Interviewer: A helical tyrosine, ringed by aromatic antibody side chains, marks this site on an EthD family reductase.

The target sequence is: MIKITFCLTRLPHLSREAFQTYWRETHAPLVAARAELLKIRRYVQSHTLPDEAFAGLAASRAGPPAYDGVAELWWDRIEDLGSDDPAARRAGLELLEDERNFIDLAKSPIFLVEEHEIVRR

The starting antibody Fv is: VH: QVQLVQSGAEVKKPGASVKVSCKAFGYTFTDSTIHWVRQAPGQGLEWVGWIFPKWGFTNYAQKFQGRVTMTRDTSISTAYMELSRLRSDDTAVYYCARSDISELGFDIWGQGTMVTVSS VL: DIQMTQSPSSVSASVGDRVTIACRASESFGELINWYQQRPGKAPQLLINAADSLHSGVPSRFSGSGSGTDFTLTINSLQPEDFATYYCQQGFKYPLTFGGGTKLEIK

How should we read the comparisons?

Designer: Structures and binding shifts alike are computed, and no measurement confirms them. Each trial is compared with the reference, the best design so far. Numbering runs sequentially along each chain.

Interviewer: The first trial combines VH F52H and W55R. Both original rings rest against target Y22, and W55 also meets T21. What happens?

Designer: Predicted affinity is far lower, and no reliable binding pose emerges. Disturbing the aromatic cover over target Y22 may be responsible, but the two changes cannot be separated here.

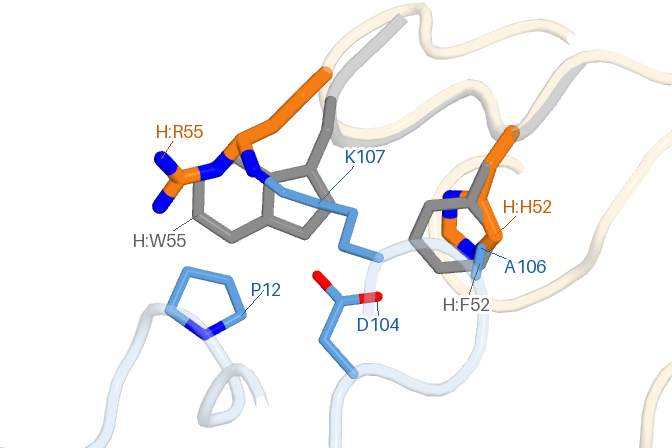
VH F52H and W55R near target P12, D104, A106 and K107, with the old binder overlaid on the new pose, old side chains gray, new ones orange and target residues blue. Dashes in these pictures mark polar contacts in a single prediction; the text counts only contacts that most of the models share.

Interviewer: VL Y94 lies against target R100 and hydrogen-bonds to its backbone. What about Y94H?

Designer: That is predicted to be severely damaging. The pose is uncertain, but the shorter histidine probably cannot match the reach of tyrosine's ring and hydroxyl.

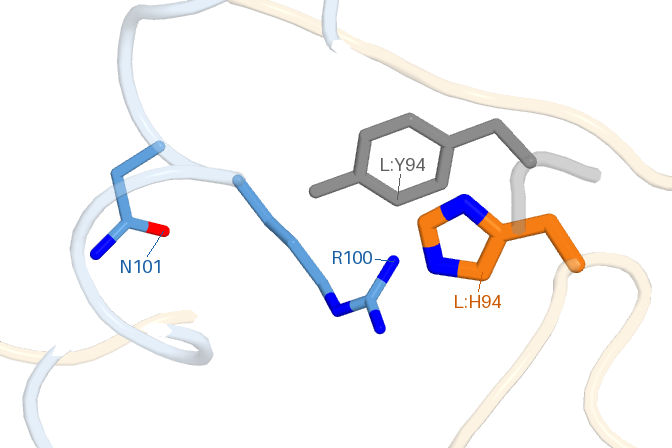
VL Y94H beside target R100 and N101.

Interviewer: In CDR-H3, VH S99 only grazes target E97. How does S99L fare?

Designer: Predicted affinity increases greatly, making this the reference. Leucine settles against target E97, and VH F52 gains contact with target N101. The larger side chain likely fills space beside the glutamate's nonpolar stem.

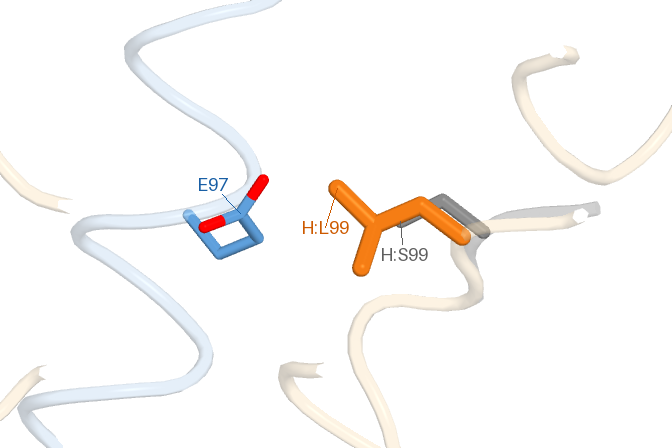
VH S99L beside target E97.

Interviewer: VL F29, in CDR-L1, has no consistent target contact. What does F29V do?

Designer: It is computed to be favorable and joins the reference. Valine makes no lasting contact either, and VL S53 loses its hydrogen bond to target R90, so the contacts do not explain the gain.

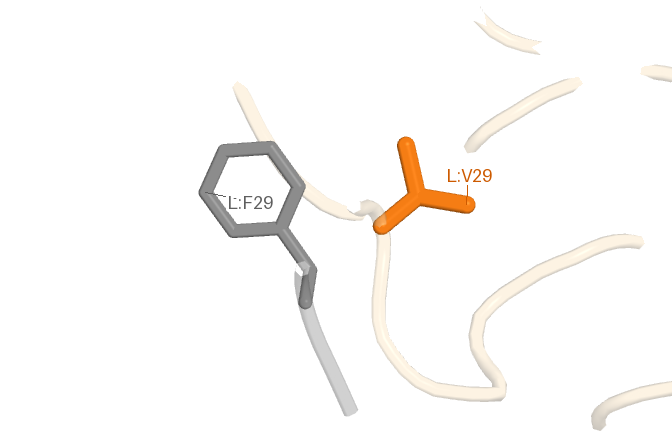
VL F29V, with no target residue close enough to show.

Interviewer: In this reference, VL Y94 only brushes target R100. And Y94M?

Designer: Predicted affinity decreases sharply, although methionine does press against R100. Since histidine also fares poorly, this position may need tyrosine's particular combination of ring and hydroxyl.

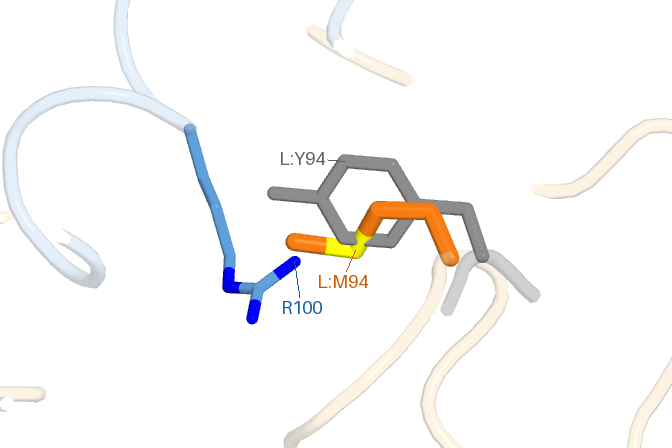
VL Y94M beside target R100.

Interviewer: VH I101, in CDR-H3, sits among target L30, E94, E97 and D98. What follows from I101K?

Designer: The change is computed to be strongly unfavorable, with no dependable pose. Nearby acids might seem to invite lysine, but isoleucine probably fits against the leucine and the acids' carbon stems, where burying a charge would be costly.

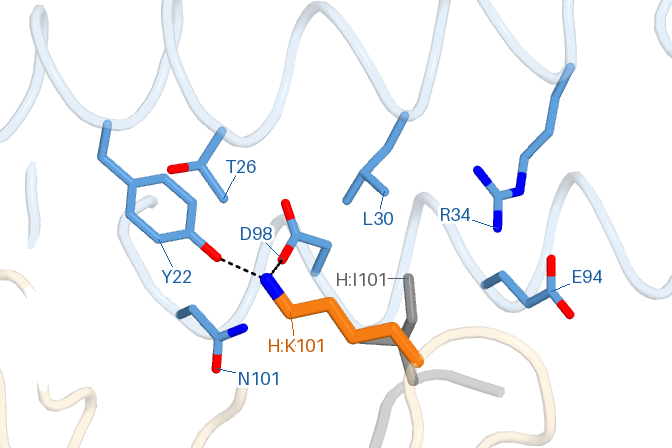
VH I101K with target residues including L30, R34, E94 and D98.

Interviewer: Consider VH L104K with VL G91E. The leucine lies along target R90, L93, E94 and E97, while the glycine's backbone hydrogen-bonds to target R100.

Designer: Predicted affinity is much lower, and the complex cannot be placed with confidence. Lysine may spoil the nonpolar fit along the helix, or glutamate may crowd CDR-L3. Neither change is isolated.

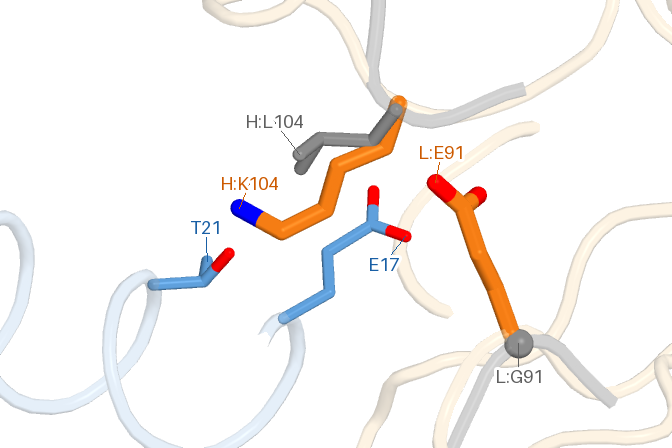
VH L104K and VL G91E with target E17 and T21, the old binder overlaid on the new pose.

Interviewer: VH F52, in CDR-H2, now contacts target Y22 and N101. What is the result of F52W?

Designer: It is predicted to be damaging. Tryptophan keeps Y22 but loses N101, although VL S53 regains its hydrogen bond to target R90, and VL Y94 its bond to the target R100 backbone. The bigger ring may fit this space less well.

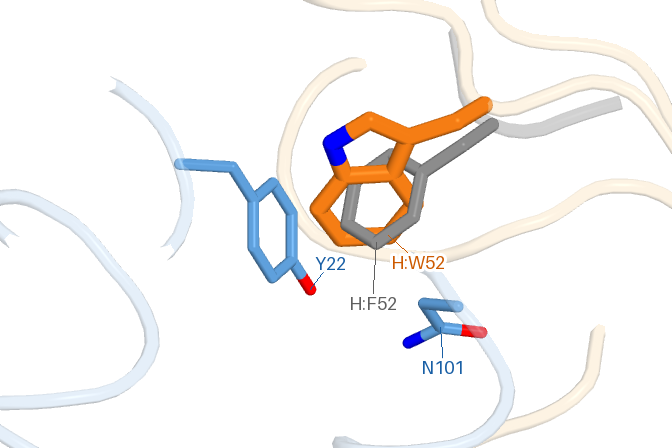
VH F52W beside target Y22 and N101.

Interviewer: VH F106, in CDR-H3, makes no sustained contact with the target. How about F106L?

Designer: Predicted affinity decreases. Leucine has no stable contact either. VL S53 regains its bond to target R90, while VH F52 loses target N101. The phenylalanine may support the binding loops from behind.

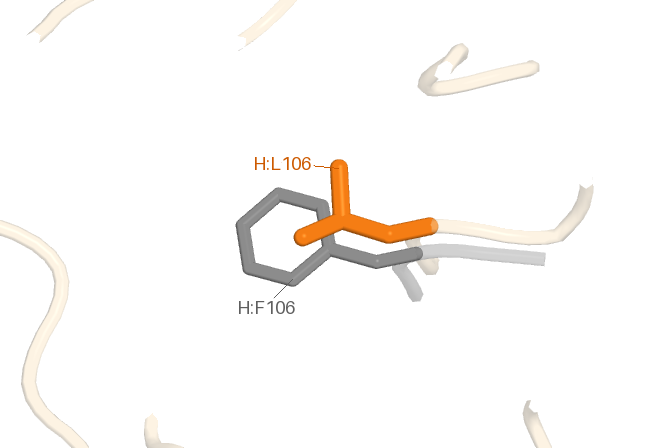
VH F106L, with no target residue close enough to show.

Interviewer: VH W50N and F57V come together in CDR-H2. W50 touches target L11 and N101, and F57 covers target L14, A18 and Y22. What is the outcome?

Designer: The pair is computed to be unfavorable. Asparagine holds no steady contact, and valine meets only target L11. VH W55 shifts from target T21 to L14 and A18, and VH K54 reaches target Y22. VH I101 and L104 lose target E94 and R90, respectively. Removing both rings seems to unsettle the wider interface.

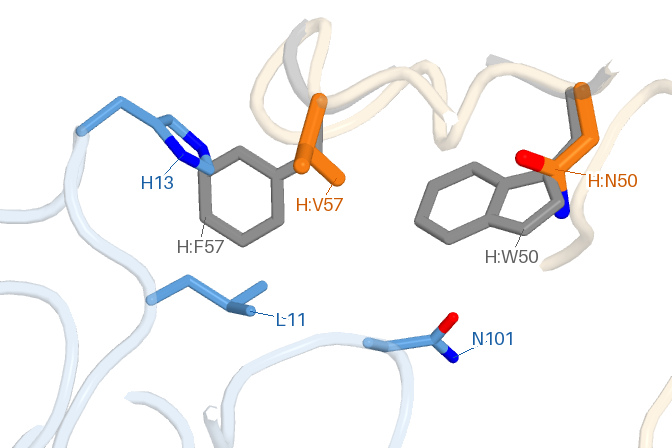
VH W50N and F57V with target L11, H13 and N101, the old binder overlaid on the new pose.

Interviewer: What about VH F52W with VL F92W? F52 meets target Y22 and N101, and the F92 backbone hydrogen-bonds to target R100.

Designer: Predicted affinity is far lower. Those contacts all persist, so they offer no explanation. F52W alone costs less, suggesting that the extra bulk at VL 92 adds a penalty, at least in this pairing.

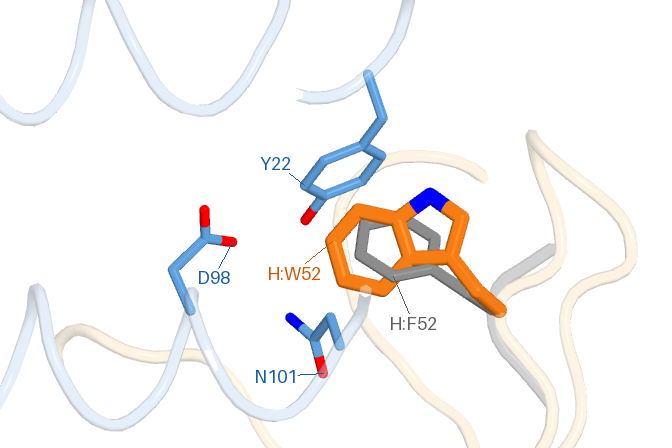
VH F52W beside target Y22, D98 and N101.

Interviewer: Take VH T33Y with VL E31M. T33, in CDR-H1, skims target N101, while E31 forms a salt bridge with target R89 and leans on L93.

Designer: Together they are predicted to be highly damaging, and no trustworthy pose results. Methionine cannot form the salt bridge, and tyrosine may crowd the interface. Either or both could matter.

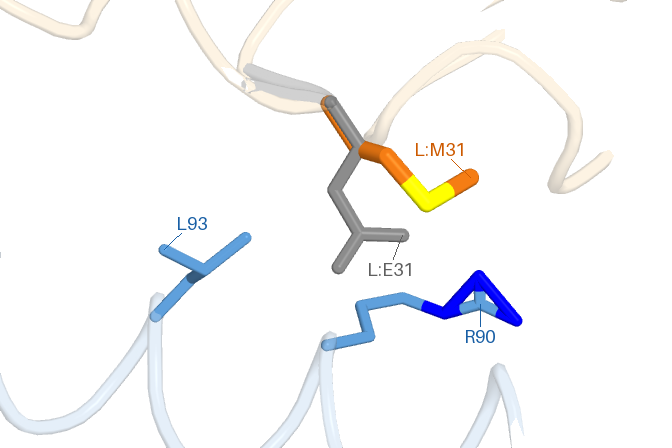
VL E31M with target R90 and L93, the old binder overlaid on the new pose.

Interviewer: VH E103, in CDR-H3, has only glancing contact with target R90. What does E103Y bring?

Designer: Predicted affinity is lower. Tyrosine also just grazes R90, while VL Y94 recovers its bond to the target R100 backbone. Glutamate may offer a longer-range attraction to the arginine that a neutral ring lacks.

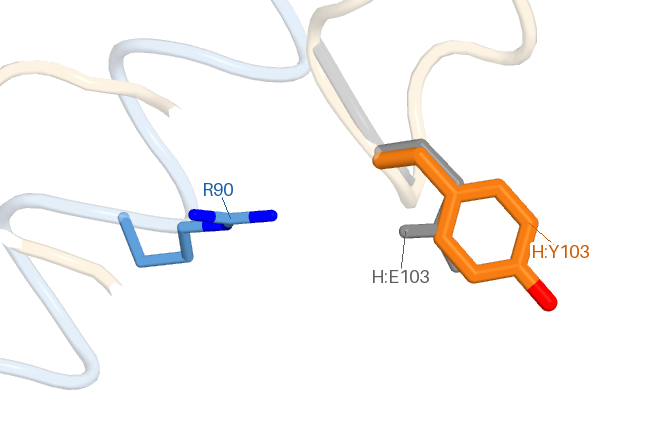
VH E103Y beside target R90.

Interviewer: And VH F52H with VL L32F? F52 touches target Y22 and N101, and L32, in CDR-L1, rests on target L93.

Designer: This pair is predicted to be advantageous and becomes the reference. Phenylalanine spans target L93, L96 and R100, while histidine keeps only Y22. VH W55 adds contact with target E25 and a hydrogen bond to T26, and VL Y94 bonds to the target R100 backbone again.

Broader coverage of the helix may help, as may room for W55 beside a smaller ring, but neither change can take sole credit. Histidine's presence here hints that W55R is the greater problem in the first trial, though the backgrounds differ.

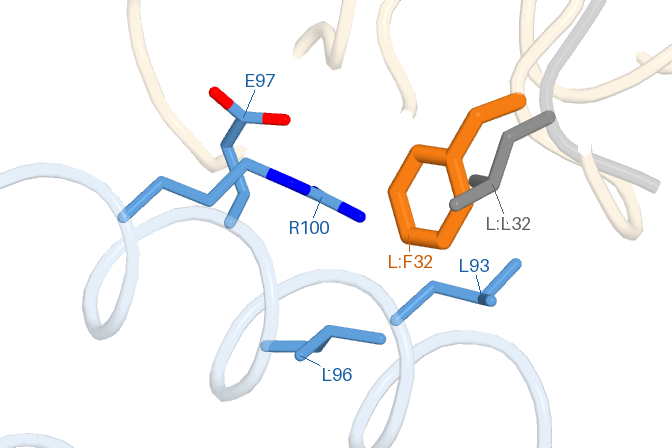
VL L32F beside target L93, L96, E97 and R100.

Interviewer: Which design is best overall?

Designer: The one carrying VH F52H and S99L with VL F29V and L32F. Its modelled interface is confident, and its predicted affinity is far higher than the starting design's.

Its sequence is: VH: QVQLVQSGAEVKKPGASVKVSCKAFGYTFTDSTIHWVRQAPGQGLEWVGWIHPKWGFTNYAQKFQGRVTMTRDTSISTAYMELSRLRSDDTAVYYCARLDISELGFDIWGQGTMVTVSS VL: DIQMTQSPSSVSASVGDRVTIACRASESVGEFINWYQQRPGKAPQLLINAADSLHSGVPSRFSGSGSGTDFTLTINSLQPEDFATYYCQQGFKYPLTFGGGTKLEIK

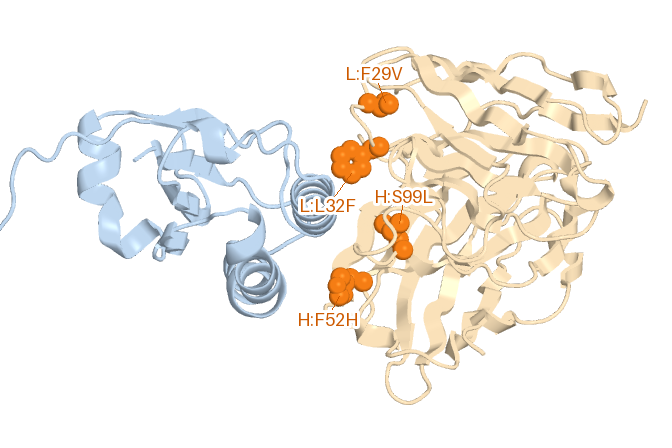
The whole final complex, with the target pale blue, the binder pale orange and side chains that differ from the start as orange spheres.

Interviewer: What does this target want from a binder?

Designer: The predictions favor nonpolar side chains against its charged helix: leucine at VH 99 and 104 and isoleucine at VH 101, all around target E97. They favor large aromatics at VH 50, 55 and 57, over the patch around target L11, L14 and Y22, and histidine at VH 52 paired with phenylalanine at VL 32.

Around the target's arginines, they favor keeping VL E31 by R89, VH E103 near R90, and VL Y94 and the backbone bonds of VL G91 and F92 at R100. Behind the interface, they prefer valine at VL 29 and phenylalanine at VH 106.

They argue against putting charges into the packed positions, stripping the large CDR-H2 rings, or enlarging VH 52 to tryptophan, especially alongside tryptophan at VL 92.